Engineer: What is the target?

Analyst: An ABM domain-containing protein from an unclassified Chloroflexota bacterium, possibly just one domain of it. The site spans a helical stretch, a strand and adjoining loops.

Engineer: The target sequence is: MPRIVVTAAVKDVEAWLKFKPELIAQMSAVASDGTSYVAMDGSNRVASTWDVPDMEAFQAAQTAASAEMAEAMERYGMIPPATVYIEK

The starting binder, a nanobody, is: QVQLQESGGGLVQAGGSLRLSCAASGSIRSINNAGWYRQAPGKQRELVAHSTSKGNANYADSVKGRFTISRDNAKNTVYLQMNSLKPEDTAVYYCNAYVESDGGYLLFYWGQGTQVTVSS

A model of the two together, with the target as the first chain:
């Protein structure tokens, strides 16, 4: 199962962490086993790792997101851009 | 450094047309999936049109037949052609996209938004 690493800056780290259960639920068709990481220095830099079997579906879930998901991602999501690395 | 920028918004009379552009610049290989969204004051941001990297397009029911998403891969640009505009189309329009960098990783961007105002 390919894993990915996502890194980003976020508006509010605590809000981002609280959003994780909702994000897991909304992304469950395209991603699983999500783990969240925060910067040791207390900055607004974060990371997450996920199992993503289909990168095209993962991308589409974010670029074709429902109104509810798009609003949630904006409220608690990253300050653009998010950077995505893939397992080789 | 990769950047994503919307342009093409403005004031237009009902029945008119505008073309929005969402251009990726910097050291990139391609724009992959991209979406156009809009948000009117006091409303949720809603998906208007979506394009896959293979060129498949989907539209919200409220814009089908009037709006067309397209892309120019040589210019790393995604367009939204908006025809037969109505006052109800007044909103800030945003694009988002996955962009593949020359370094082989993906970047996910939201644009800053461009205002479209349709007068009656």

Analyst: Numbering runs sequentially along each chain, without an antibody scheme. All structures and binding outcomes here are computed predictions, not measurements.

Engineer: Each round changes the incumbent, the best design so far. What does Asn33→Asp do in CDR1?

Analyst: It is predicted to weaken binding greatly. Asn33 hydrogen-bonds to the target's Glu56 and rests against its Gln59 and Thr63. With aspartate, the binder has no reliable placement, perhaps because the new negative charge repels Glu56.

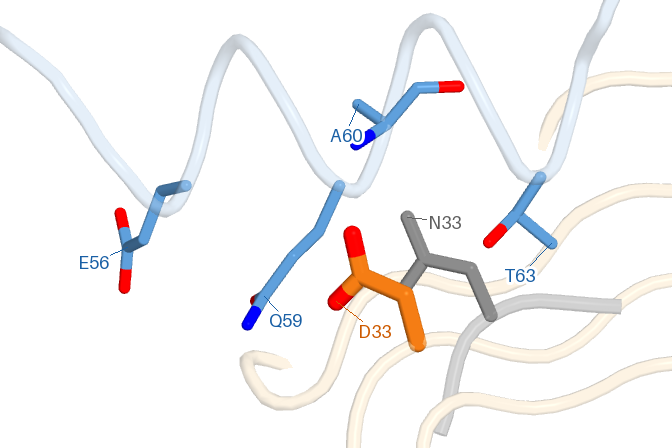
Asn33→Asp, with the old side chain gray, the new one orange, and target residues Glu56, Gln59, Ala60 and Thr63 blue. Only one of the repeated predictions is pictured each time, with dashes for its possible hydrogen bonds; the text counts only contacts that most of the models share.

Engineer: And Tyr109→Met, in CDR3?

Analyst: Computed binding goes up, making this the incumbent. Tyrosine lies against the target's Pro80 and Pro81, methionine against Pro81 alone. Neighboring binder Phe108 trades target Met78 for Thr63, so a flexible side chain may let the loop settle better.

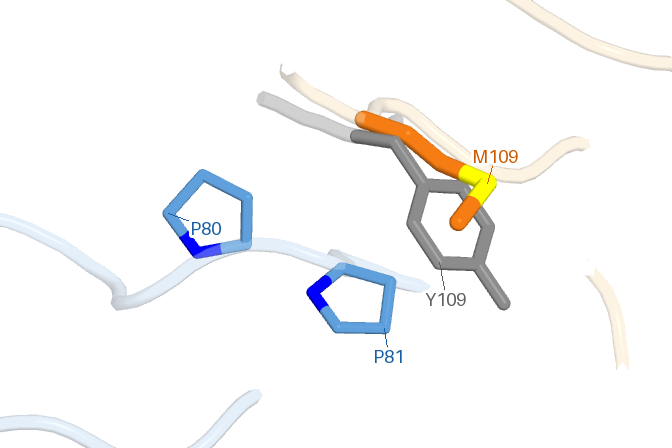
Tyr109→Met beside target Pro80 and Pro81.

Engineer: What about Tyr98→Phe, also in CDR3?

Analyst: Predicted binding holds level, so tyrosine stays. The hydrogen bond to target Gln62 goes, but the ring still meets Gln59 and Gln62 and adds Phe58 and Thr63. The hydroxyl seems dispensable, or the extra packing compensates.

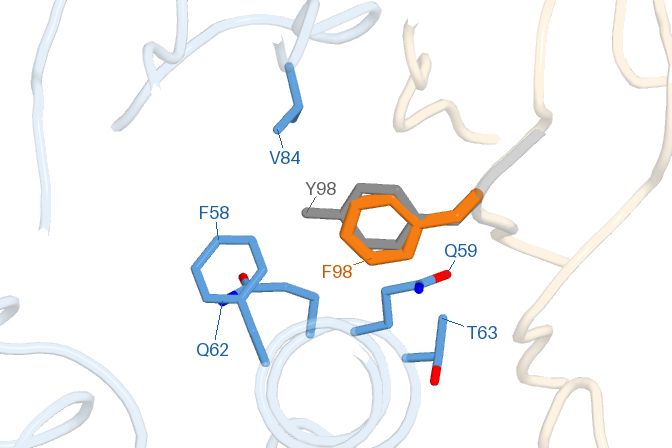
Tyr98→Phe with target Phe58, Gln59, Gln62 and Thr63.

Engineer: Back in CDR1, Asn33→Ser?

Analyst: The modelled interface improves, and serine is kept. It gives up target Glu56 but hydrogen-bonds to Thr63 and the backbone of Gln59, while binder Lys54 gains a salt bridge to Glu56. A small, neutral hydroxyl appears to suit this helix surface.

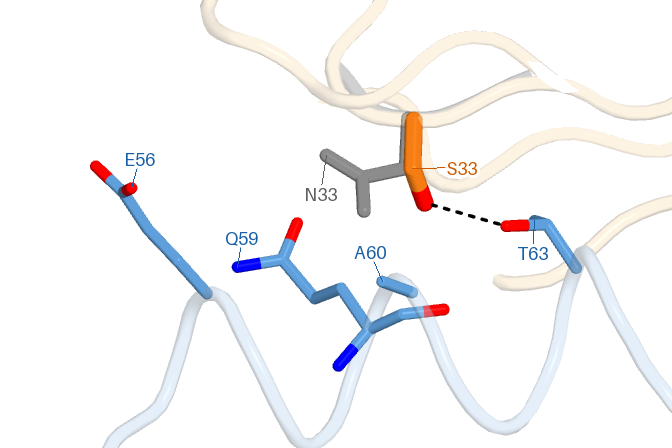
Asn33→Ser near target Glu56, Gln59 and Thr63.

Engineer: How does Ser53→Asn fare in CDR2?

Analyst: Computed binding is essentially unchanged, and Ser53 remains. Either side chain only grazes target Glu56 in this design.

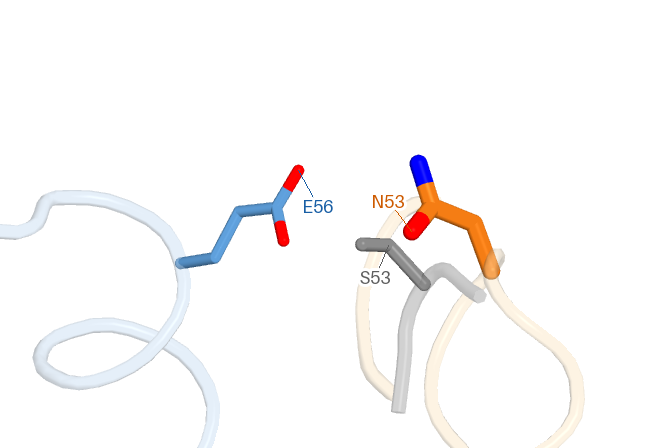
Ser53→Asn beside target Glu56.

Engineer: What happens with Tyr105→Arg in CDR3?

Analyst: It is predicted to destabilize the complex severely. Tyrosine lies on the target's strand at Thr83 and Tyr85, whereas arginine finds no lasting contact. That surface probably favors a flat ring over a flexible, charged chain.

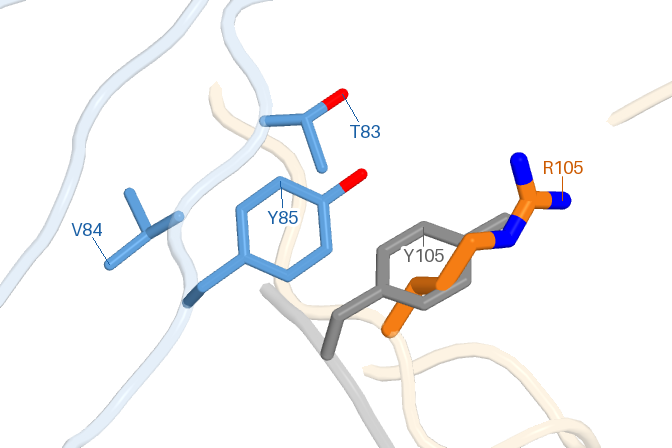
Tyr105→Arg with target Thr83, Val84 and Tyr85.

Engineer: Suppose Met109→Tyr restores the original residue?

Analyst: Computed binding goes down sharply, so methionine stays. Its contact with target Pro81 gives way to a complex that cannot be modelled with confidence. The starting design accommodates this tyrosine, so its cost may depend on the binder's residue 33.

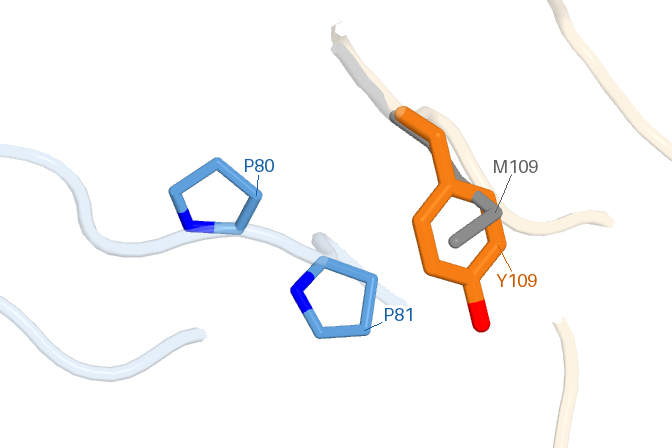
Met109→Tyr near target Pro80 and Pro81.

Engineer: And Tyr98→Met?

Analyst: The modelled interface deteriorates badly. Methionine still touches target Gln59 and Gln62 but makes no hydrogen bond, and binder Phe108 and Trp110 lose target Pro80. Since phenylalanine is tolerated without that bond, the aromatic ring is probably what matters.

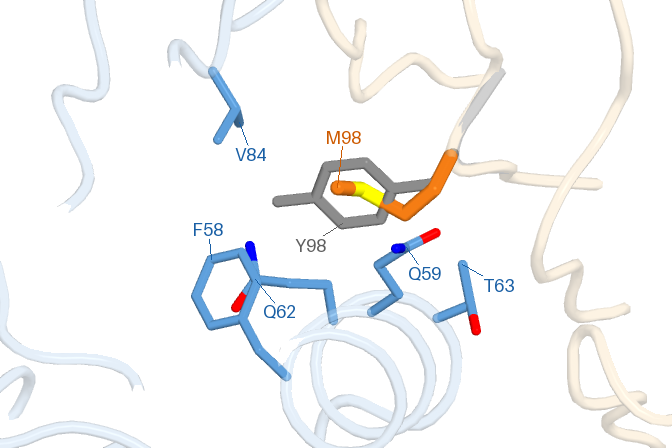
Tyr98→Met with target Phe58, Gln59, Gln62 and Thr63.

Engineer: What does Phe108→Gln do in CDR3?

Analyst: It is predicted to diminish binding greatly. The backbone hydrogen bond to target Ala82 survives, but packing on Gln62, Thr63 and Pro80 vanishes, and binder Ser33 loses Thr63. A polar amide seems a poor substitute for a ring bridging helix and loop.

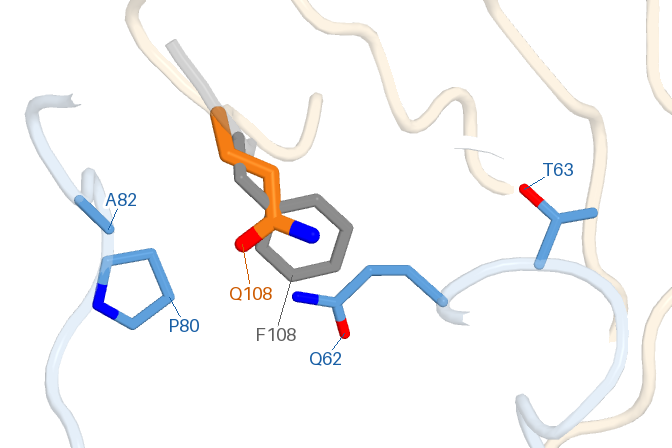
Phe108→Gln among target Gln62, Thr63, Pro80 and Ala82.

Engineer: How about Ala34→Val in CDR1?

Analyst: It is predicted to strengthen binding, and valine joins the incumbent. Both residues barely reach target Thr63, so the contacts don't explain the gain. Valine might steady the binder's own fold.

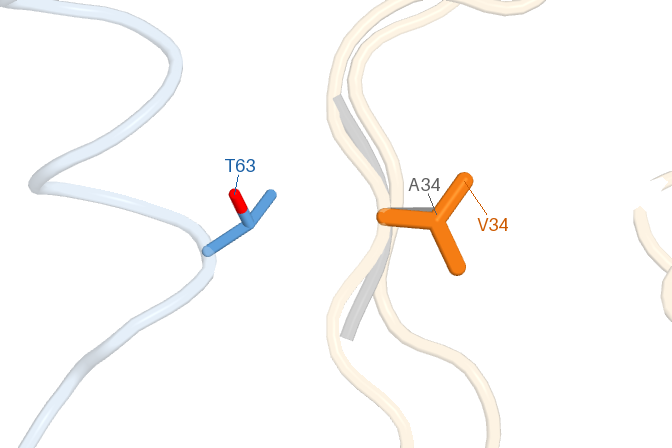
Ala34→Val near target Thr63.

Engineer: And Lys54→Arg, in CDR2?

Analyst: The modelled interface is about as good as before, and lysine stays. Both pack against target Glu56 and form a salt bridge with it, suggesting that either positive side chain serves.

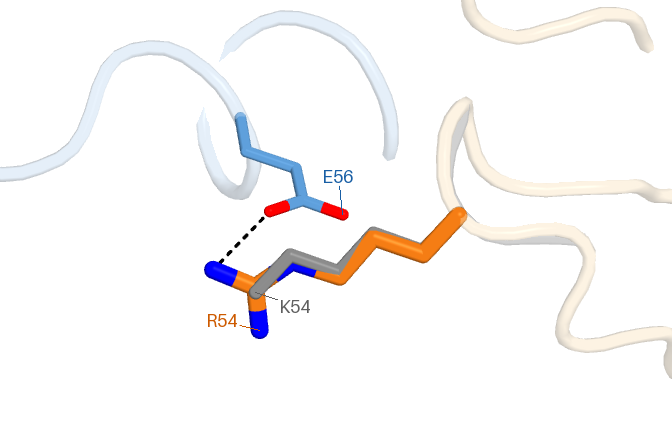
Lys54→Arg beside target Glu56.

Engineer: What of Ala97→Arg, at the start of CDR3?

Analyst: Computed binding goes down steeply. Neither residue does more than brush target Thr63, but binder Gln44, Lys54 and Met109 lose their packing on target Ala67, Glu56 and Pro81, respectively. A bulky, charged residue may distort the loop's base and shift the binder.

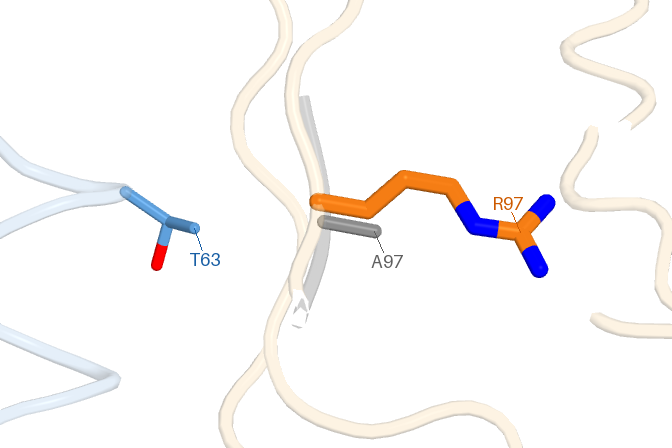
Ala97→Arg near target Thr63.

Engineer: Where does Gly35→Val, at the end of CDR1, lead?

Analyst: It is predicted to destabilize the complex. Valine packs on target Thr63, which glycine hardly reaches, but the binder's framework Tyr37 loses its hydrogen bonds to the backbone of target Thr63 and Ala65. The added bulk probably displaces that pairing.

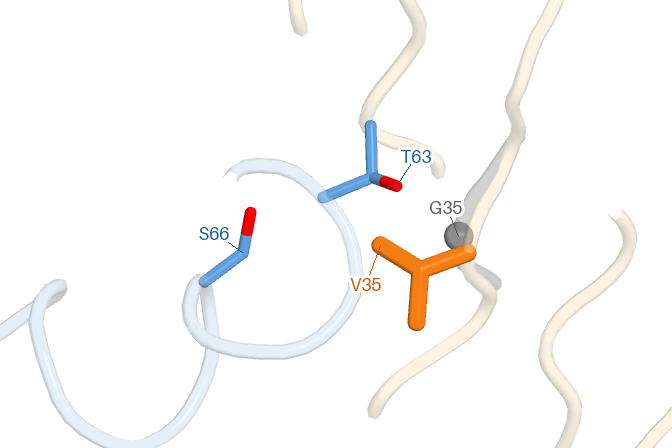
Gly35→Val with target Thr63 and Ser66.

Engineer: And Asn32→Asp, also in CDR1?

Analyst: This is predicted to weaken binding. The hydrogen bond to target Gln59 persists, but nearby bonds rearrange: binder His50 loses the backbone of target Ala60, and binder Thr52 replaces Ser53 at target Glu56. Negative charge near that acidic residue may be responsible.

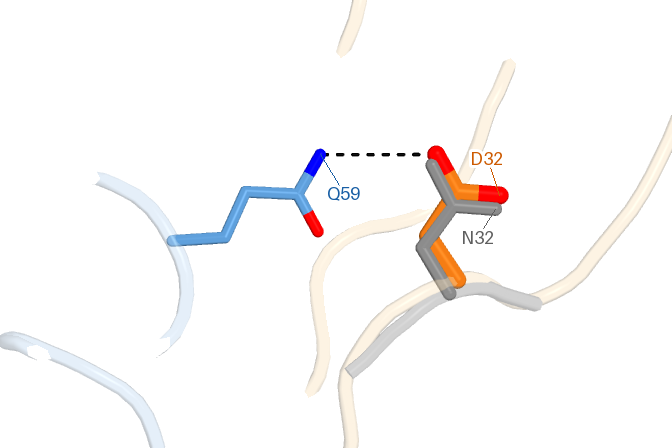
Asn32→Asp beside target Gln59.

Engineer: What does Phe108→Leu give?

Analyst: The modelled interface deteriorates. Leucine keeps the packing on target Gln62 and the backbone bond to Ala82, but loses Thr63 and Pro80. The drop is smaller than with glutamine, suggesting that hydrophobicity helps but the ring's reach matters too.

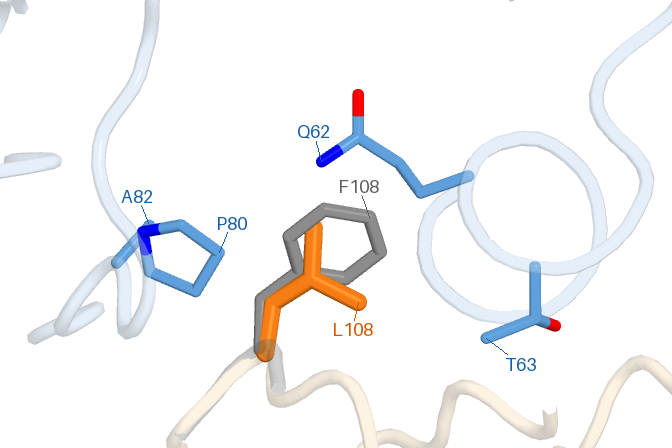
Phe108→Leu among target Gln62, Thr63, Pro80 and Ala82.

Engineer: And Met109→Phe?

Analyst: Computed binding goes down. Both side chains touch target Pro81, though binder Phe108 and Trp110 now meet target Met73, and binder Ser33 loses its packing on Gln59. As with tyrosine, a rigid ring may seat the loop less well.

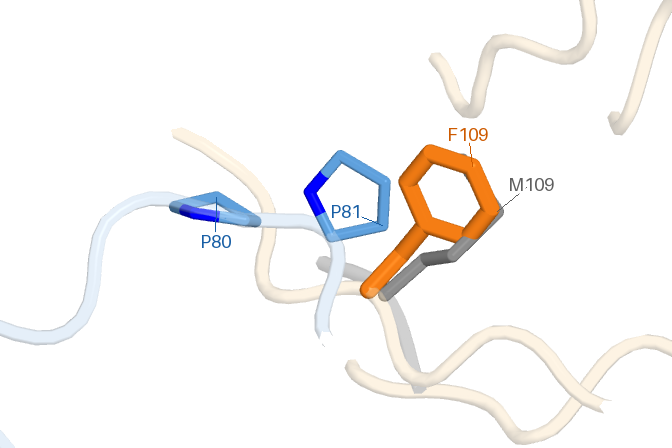
Met109→Phe near target Pro80 and Pro81.

Engineer: What happens with Leu106→Gly in CDR3?

Analyst: It is predicted to diminish binding markedly. The backbone bond to target Val84 remains, but packing on Gln59 disappears, as does binder Tyr98's hydrogen bond to target Gln62. Glycine probably leaves a gap and loosens the loop.

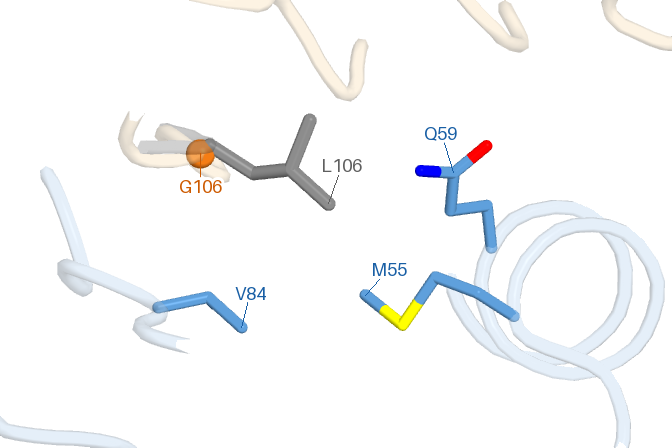
Leu106→Gly with target Met55, Gln59 and Val84.

Engineer: And Leu106→Phe?

Analyst: Predicted binding stays about the same, so leucine remains. Phenylalanine keeps the contacts with target Gln59 and Val84 and adds Met55 and Ile86, while binder Ser33 loses its packing on Gln59. Either large hydrophobic side chain seems sufficient.

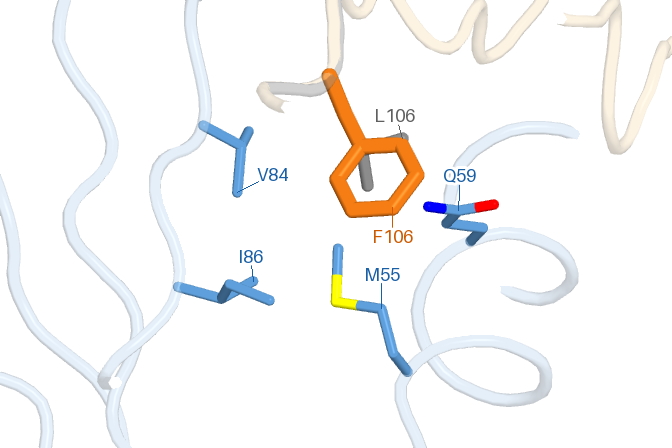
Leu106→Phe with target Met55, Gln59, Val84 and Ile86.

Engineer: Which design is best overall?

Analyst: The one carrying Asn33→Ser + Ala34→Val + Tyr109→Met, which is predicted to boost binding greatly over the start and has a confidently modelled interface.

Its sequence is: QVQLQESGGGLVQAGGSLRLSCAASGSIRSINSVGWYRQAPGKQRELVAHSTSKGNANYADSVKGRFTISRDNAKNTVYLQMNSLKPEDTAVYYCNAYVESDGGYLLFMWGQGTQVTVSS

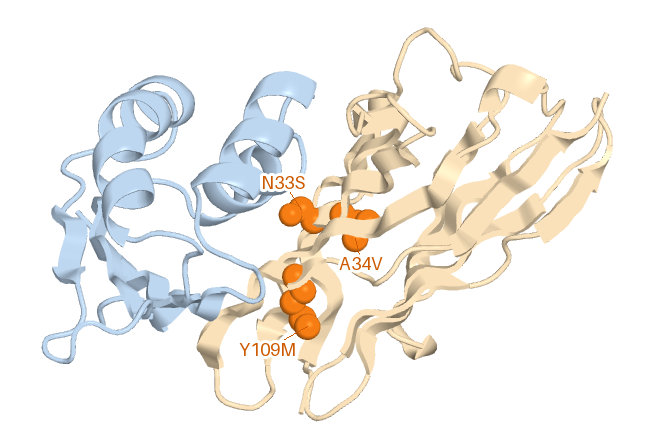
The final complex, target pale blue and binder pale orange, with side chains that differ from the start as orange spheres.

Engineer: So what does this target want from a binder?

Analyst: The predictions favor a CDR3 that pairs its backbone with target Ala82 and Val84 and covers the nearby surface with large side chains. On the binder, that means aromatic rings at 98 and 108 against the helix around target Gln62, tyrosine at 105 on the target's strand, leucine or phenylalanine at 106, and methionine at 109 beside target Pro81.

Along the helix, they favor neutral polar residues at binder 32 and 33, particularly Ser33, and a positive charge at 54 facing target Glu56. Valine is preferred to alanine at binder 34, and glycine at 35 appears to leave room for Tyr37 to bond to the target's backbone.

They disfavor aspartate at binder 32 or 33, bulk at 35, arginine at 97 or 105, rings at 109, and giving up the ring at 98 or 108 or the side chain at 106.